# Mutating a minibinder against an outer membrane beta-barrel protein

The target is an outer membrane protein beta-barrel domain-containing protein from Bacteroidota.

Target sequence: MKHALTALLFAITLSAFGQASVAYYPFNNLITVSTNADRAFWVDARVQTNTVFGSLSTTICPMVNVARKAQVNYYTGLGVRFNALNGIDDRDVLEGYSLHVGVRIKPLLMVPNLRVAFELAPYSRKDFKTGNLQSFLGLVYQFSKK

Starting binder: DEFLIFAFTFQLADNQQQYRFYQEMLEELEEMRARGEGGEEVEERIREVRRMLRMMRRHMATIREILRVLLIRHHN

This is the structural model for those sequences.
């Protein structure tokens, strides 16, 4: 909980400079904070909003916009998932890797800061023996003066 | 509507996968309880997982209803 609040406060601070976005993915219980997602290269940090057994799962995703259009950005990226609570045992901080492909759409041109995101992200545990295809659908607010 | 049908279909599949994962976790916790290995901590985890499963059922029901409406609109 405190890490999610800290990340949110950090995102609010970054947004004062017009260089950040926040997103919520309700069906994944995921809150994210990123650098300016309208640039060619951006970085997204994702945190689970509910955890079971005291687990805190965080993913850091360097992303590139492969096509930027007036209403939609198409992006791809890589993700590294880790769990800081596993680090208490000095083991298994790194949980796995993911590949991300997605779109961020401006559904209301009158409100260009509001975006809808849809993303598919195949995930593999670090041993490459288990994995699943992740799907993310959510709402994004891009803090920008432009 | 084709984009939304596509998006919610994948989201439903993802939620179904996660639901099965938590179902397996609940089964393991109930086995631990049956063996007498748990205490209040195991009981608490069982309650948390059951709450999570109920929430996920609601999410899946919502997604299914949205898809039903979208598919009717798409074919009309």
């Amino acid at each position: 909980m405190k890490h999610a609040l800290t990340a949110l406060l950090f995102a609010i601070t970054l947004s004062a400079f017009g260089q950040a976005s926040v997103a919520y993915y309700p069906f994944n219980n995921l809150i994210t904070v990123s650098t300016n997602a309208d640039r060619a290269f951006w970085v997204d940090a994702r945190v689970q909003t509910n955890t079971v057994f005291g687990s805190l799962s965080t993913t850091i995703c360097p992303m590139v916009n492969v096509a930027r259009k007036a209403q939609v950005n198409y992006y791809t990226g890589l993700g590294v998932r880790f769990n800081a609570l596993n680090g208490i045992d000095d083991r298994d901080v790194l949980e796995g890797y993911s590949l991300h492909v997605g779109v961020r759409i401006k559904p209301l041109l009158m409100v260009p800061n509001l975006r809808v995101a849809f993303e598919l992200a195949p995930y593999s545990r670090k041993d490459f023996k288990t994995g699943n295809l992740q799907s993310f659908l959510g709402l994004v607010y891009q803090f920008s003066k432009k | 509507d084709e984009f939304l049908i596509f998006a919610f279909t994948f989201q439903l599949a993802d939620n179904q996968q996660q639901y099965r994962f938590y179902q397996e976790m609940l089964e393991e916790l109930e086995e631990m309880r049956a063996r007498g290995e748990g205490g209040e901590e195991v009981e608490e985890r069982i309650r948390e997982v059951r709450r999570m499963l109920r929430m996920m059922r609601r999410h899946m029901a919502t997604i299914r209803e949205i898809l039903r409406v979208l598919l009717i609109r798409h074919h009309n």

All structures and binding effects here are predictions rather than measurements, so they may be mistaken.

## Design 1

Problem: In the starting binder, A7 on helix 1 rests against the target's F118 and L137. What does A7L do?

Solution: A7L is predicted to impair binding, so the starting binder remains the current lead. The mutant cannot be placed reliably on the target. Leucine suits hydrophobic neighbours, but there may be room here for little more than alanine's methyl group.

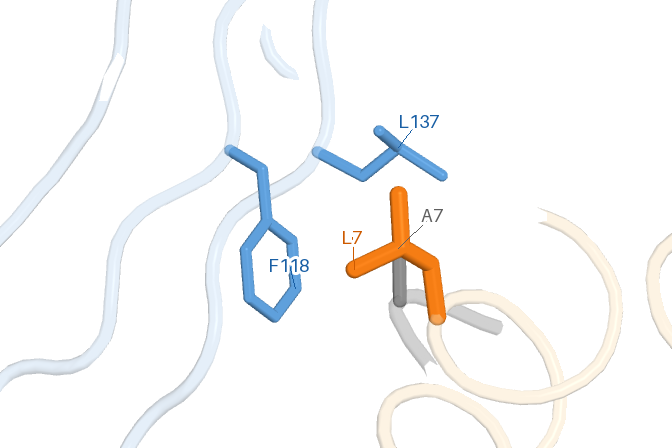
A7L is shown with the old side chain in gray, the new one in orange and target residues F118 and L137 in blue. These views use one predicted model apiece and draw its polar contacts as dashes; only those that persist from model to model count as bonds in the text.

## Design 2

Problem: Binder L4 on helix 1 has no consistent target contact, and E48 on helix 2 grazes target V52 and F53. How does L4Y+E48D fare?

Solution: Predicted affinity increases, and this design becomes the current lead. Y4 brushes target I105, P107 and V116, while D48 keeps the light contacts of E48. The larger ring may extend hydrophobic coverage, or the shorter acid may fit more easily, but neither mutation is tested alone.

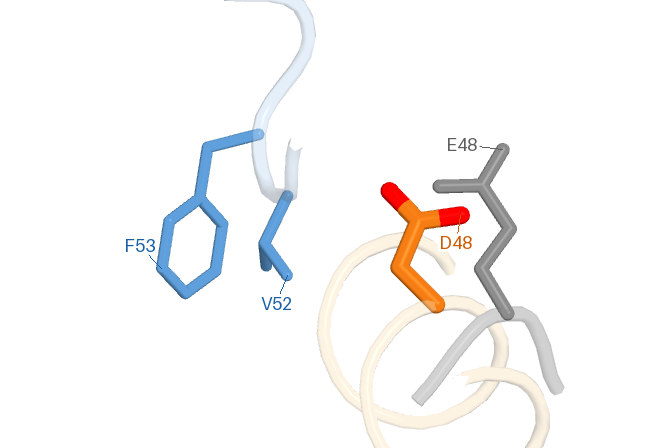
E48D is shown beside target V52 and F53.

## Design 3

Problem: The methyl group of binder A7 still meets target F118 and L137. What follows from A7D?

Solution: The design is expected to be a far weaker binder, and alanine stays. No dependable bound structure emerges. Burying a charge against nonpolar side chains is probably costly, and together with A7L this suggests a site for something both small and nonpolar.

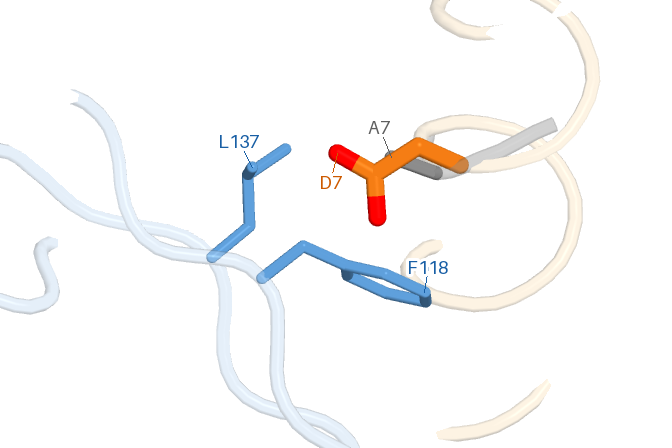
A7D is overlaid on the current lead's pose, with target F118 and L137.

## Design 4

Problem: In the current lead, D14 on helix 1 lies against target S135. How does D14Y affect binding?

Solution: D14Y is predicted to boost binding and is carried forward. Y14 spans target L133, Q134 and S135, and binder Q11 gains a hydrogen bond to the backbone of target F136. The flat ring likely covers this strand more fully than a short, charged side chain can.

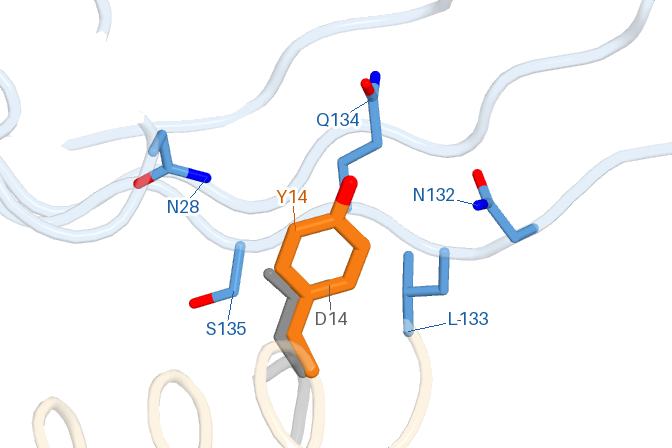
D14Y appears with target N28, N132, L133, Q134 and S135.

## Design 5

Problem: Binder T62 on helix 2 contacts F27 in a target loop. What is the effect of T62I?

Solution: The mutant is predicted to bind better and becomes the current lead. I62 meets the same target residue, so the contacts alone do not explain the gain. Replacing a hydroxyl with hydrocarbon plausibly gives the aromatic ring a more compatible neighbour.

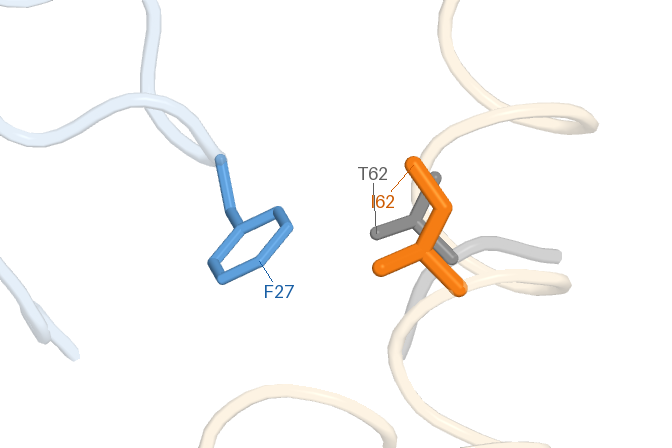
T62I is shown next to target F27.

## Design 6

Problem: Binder Q17 on helix 1 only skims target N132 and L133. Does Q17M matter?

Solution: Predicted affinity decreases sharply, so glutamine stays. M17 makes the same faint contacts, while binder D48 loses a hydrogen bond to the backbone of target F53. That loss on the other helix hints at a shift in how the binder sits, but the local contacts do not account for so large an effect.

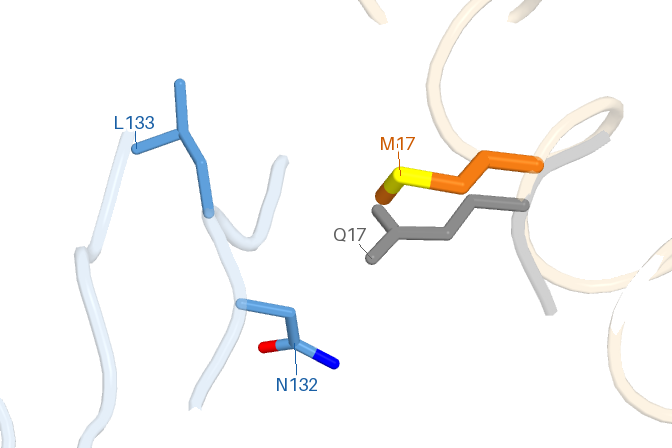
Q17M is drawn with target N132 and L133.

## Design 7

Problem: Binder Y14 lies along target L133, Q134 and S135. What happens with the larger ring of Y14W?

Solution: Y14W is predicted to diminish binding and is dropped. W14 contacts target N132, L133 and Q134, leaving S135. Binder Q11 and D48 lose their packing against target S135 and V52, respectively, and binder Q18 loses its hydrogen bond to target N132. The extra bulk seems to unsettle other parts of the interface.

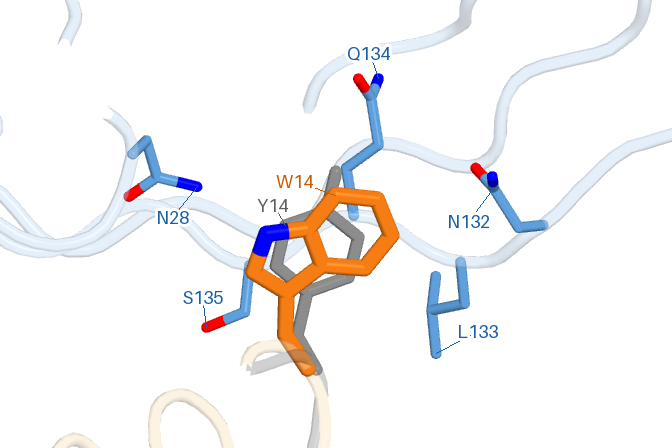
Y14W is shown among target N28, N132, L133, Q134 and S135.

## Design 8

Problem: Binder R51 on helix 2 hydrogen-bonds to target N50, while binder Y14 covers target L133 through S135. How does Y14W+R51M compare with the current lead?

Solution: The pair is predicted to bind worse, and neither mutation is kept. W14 reaches target N132 through S135, but M51 has no lasting target contact. Binder Q11 loses its packing with target S135 and its bond to the F136 backbone, and binder Q18 again releases target N132. Wider ring coverage apparently fails to offset the lost hydrogen bonds.

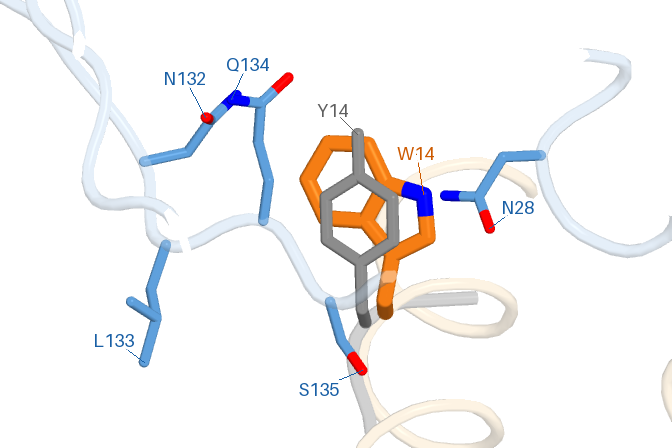
The Y14W mutation of this pair appears with target N28, N132, L133, Q134 and S135.

## Design 9

Problem: On helix 1, binder F6 lightly touches target F118, and binder Y14 rests on target L133 through S135. What does F6L+Y14R do?

Solution: It is predicted to impair binding severely, and the current lead stands. L6 makes no consistent contact, while R14 hydrogen-bonds to the backbone of target L133 and lies against S135. Hydrogen bonds vanish from binder Q11 to target N28 and the F136 backbone, and from binder Q18 to target N132. Losing either aromatic ring could be responsible.

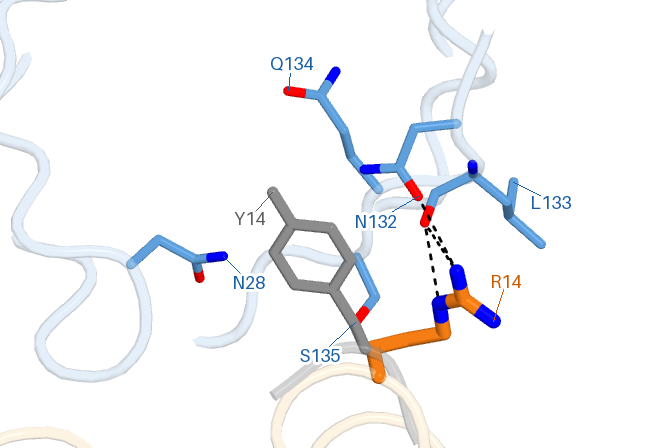
Y14R is drawn beside target N28, N132, L133, Q134 and S135.

## Design 10

Problem: Binder F3, near the start of helix 1, nestles against target V103, I105 and F118. What comes of F3V?

Solution: The mutant is expected to be a weaker binder and is set aside. V3 only grazes target I105, although binder Y4 now settles against target V116. Valine is hydrophobic but probably too short to span this patch.

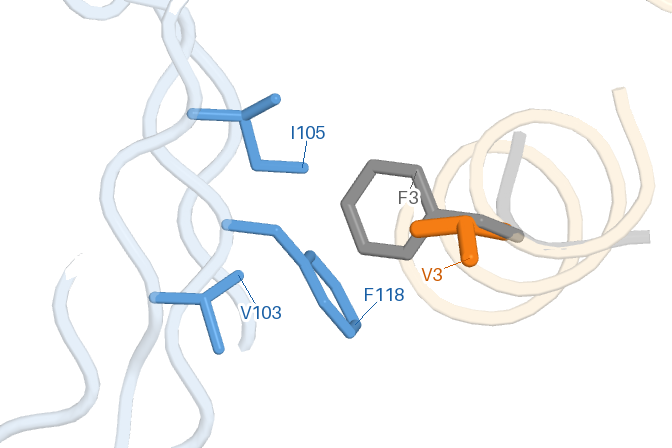
F3V is shown with target V103, I105 and F118.

## Design 11

Problem: Binder F3 covers target V103, I105 and F118, and binder M55 on helix 2 leans on target N29. How does F3Y+M55N fare?

Solution: Predicted affinity decreases, so both mutations are discarded. Y3 holds no stable contact, and N55 merely brushes target N29 and N50. Binder D48 loses its packing with target V52 and its bond to the F53 backbone, and binder R51 loses its bond to target N50. A hydroxyl may be unwelcome on the nonpolar patch, and asparagine may pack less well than methionine, but their shares cannot be separated.

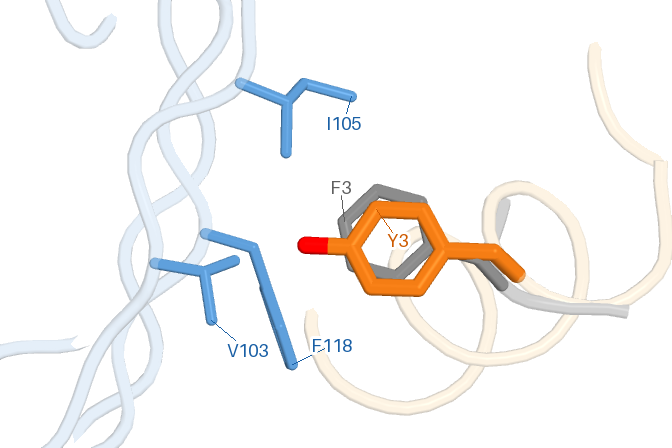
F3Y appears next to target V103, I105 and F118.

## Design 12

Problem: Binder F8 on helix 1 touches both F27 and L137 of the target. What is the effect of F8H?

Solution: The design is predicted to bind far worse, and F8 stays. The modelled complex is too uncertain to assign contacts. A smaller, more polar ring is presumably a poor bridge between these hydrophobic residues.

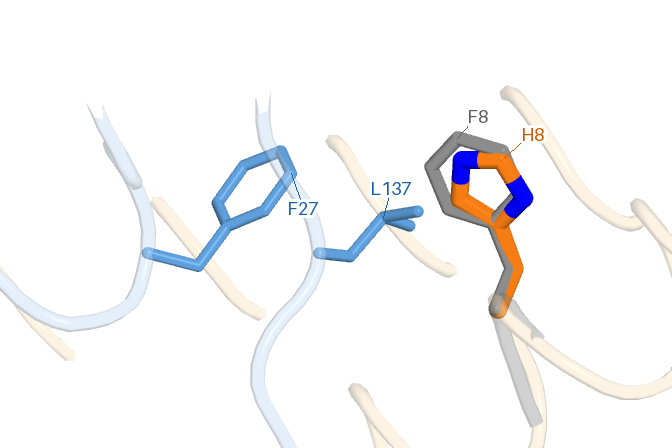
F8H is superimposed on the current lead's pose, with target F27 and L137.

## Design 13

Problem: Binder I63 on helix 2 sits against target F27. What happens when I63V removes one carbon?

Solution: I63V is predicted to diminish binding and is not kept. V63 still meets target F27, but binder Q11 loses its hydrogen bond to the backbone of target F136. Looser packing might shift the binder, though the contacts at position 63 show no clear cause.

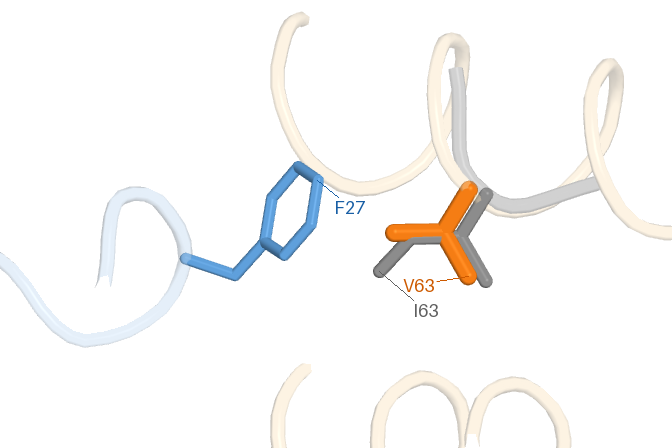
I63V is drawn beside target F27.

## Design 14

Problem: Binder M55 rests against target N29. How does M55H affect binding?

Solution: This design is expected to be a weaker binder, so methionine stays. H55 makes only glancing contact with target N50, and binder D48 no longer packs against target V52. As with asparagine here, a polar side chain may be unable to reproduce the fit of flexible methionine.

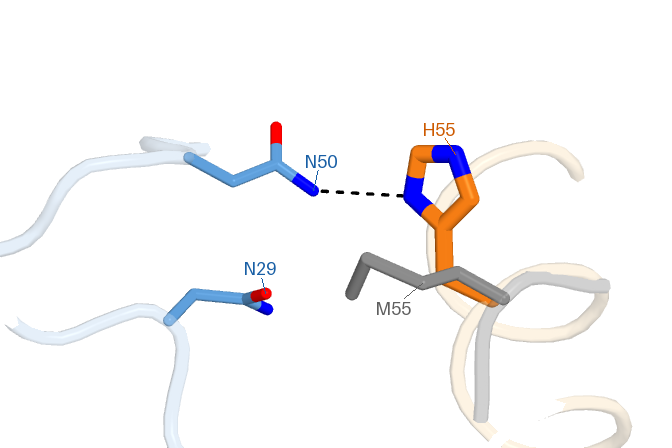
M55H is shown with target N29 and N50.

## Design 15

Problem: Binder Q18 on helix 1 hydrogen-bonds to target N132, and binder M52 on helix 2 skims target N50. What does Q18R+M52H do?

Solution: The pair is predicted to improve binding and becomes the current lead. R18 only brushes target N132, but H52 hydrogen-bonds to the backbone of target N50 and rests against target V52. Binder M55 also gains contact with target N50. Histidine's ability to bond and pack at once may suit this loop, although neither mutation can be credited alone.

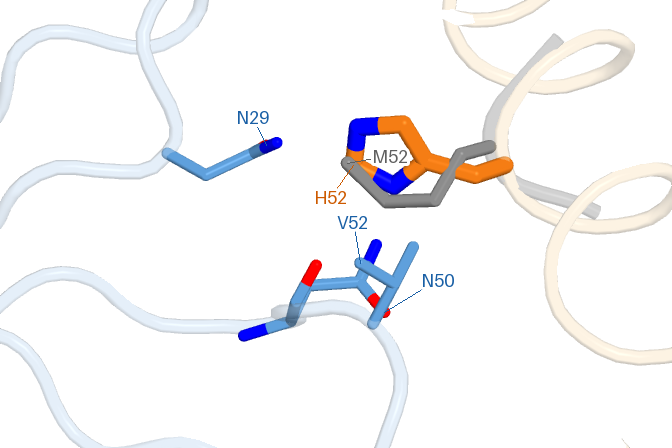
M52H appears with target N29, N50 and V52.

## Design 16

Problem: Binder N15 on helix 1 hydrogen-bonds to the backbone of target F27. What follows from N15L?

Solution: Predicted affinity decreases greatly, and asparagine is retained. The mutant has no trustworthy placement on the target. Leucine is similar in size, but its side chain cannot form hydrogen bonds, which suggests that this polar link helps position the helix.

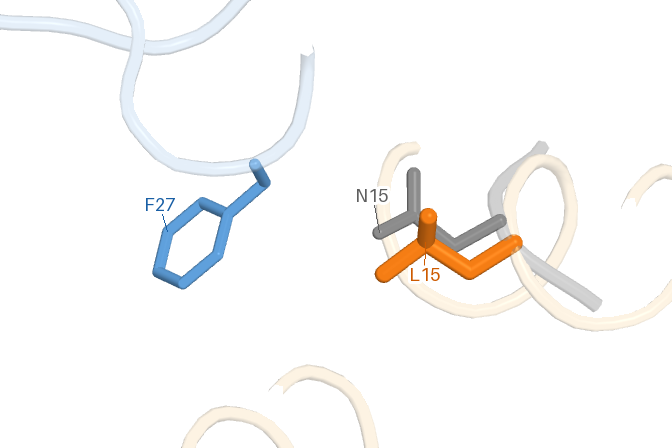
N15L is overlaid on the current lead's pose, beside target F27.

## What this target wants from a binder

The best overall is design 15, which carries L4Y+D14Y+Q18R+E48D+M52H+T62I. It is predicted to bind far better than the starting binder, and its interface is modelled with confidence.

Final binder: DEFYIFAFTFQLAYNQQRYRFYQEMLEELEEMRARGEGGEEVEERIRDVRRHLRMMRRHMAIIREILRVLLIRHHN

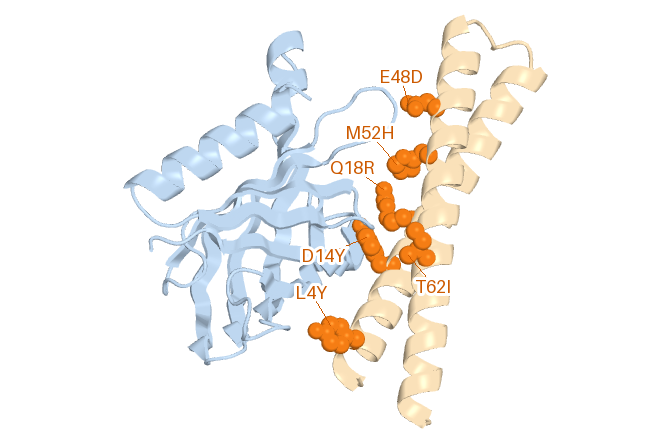
The final complex shows the target in pale blue and the binder in pale orange, with side chains that differ from the start as orange spheres.

On helix 1, the predictions favor a closely fitted hydrophobic face. Binder F3 covers target V103, I105 and F118, with binder F6 and F10 also meeting F118. Small A7 fits against target F118 and L137, and binder F8 bridges target F27 and L137. Further along, they favor the amides of binder Q11 and N15, which hydrogen-bond to the target backbone, and tyrosine at position 14 along target L133 through S135.

On helix 2, they favor isoleucines at 62 and 63 against target F27, and methionine at 55 against target N29 and N50. Binder D48, R51 and H52 supply hydrogen bonds to the target loop from N50 to F53, though their individual worth is untested.

The predictions argue against bulk or charge at binder position 7, a short side chain at 3 or 63, histidine at 8 or 55, tryptophan at 14, and nonpolar replacements for N15 or Q17.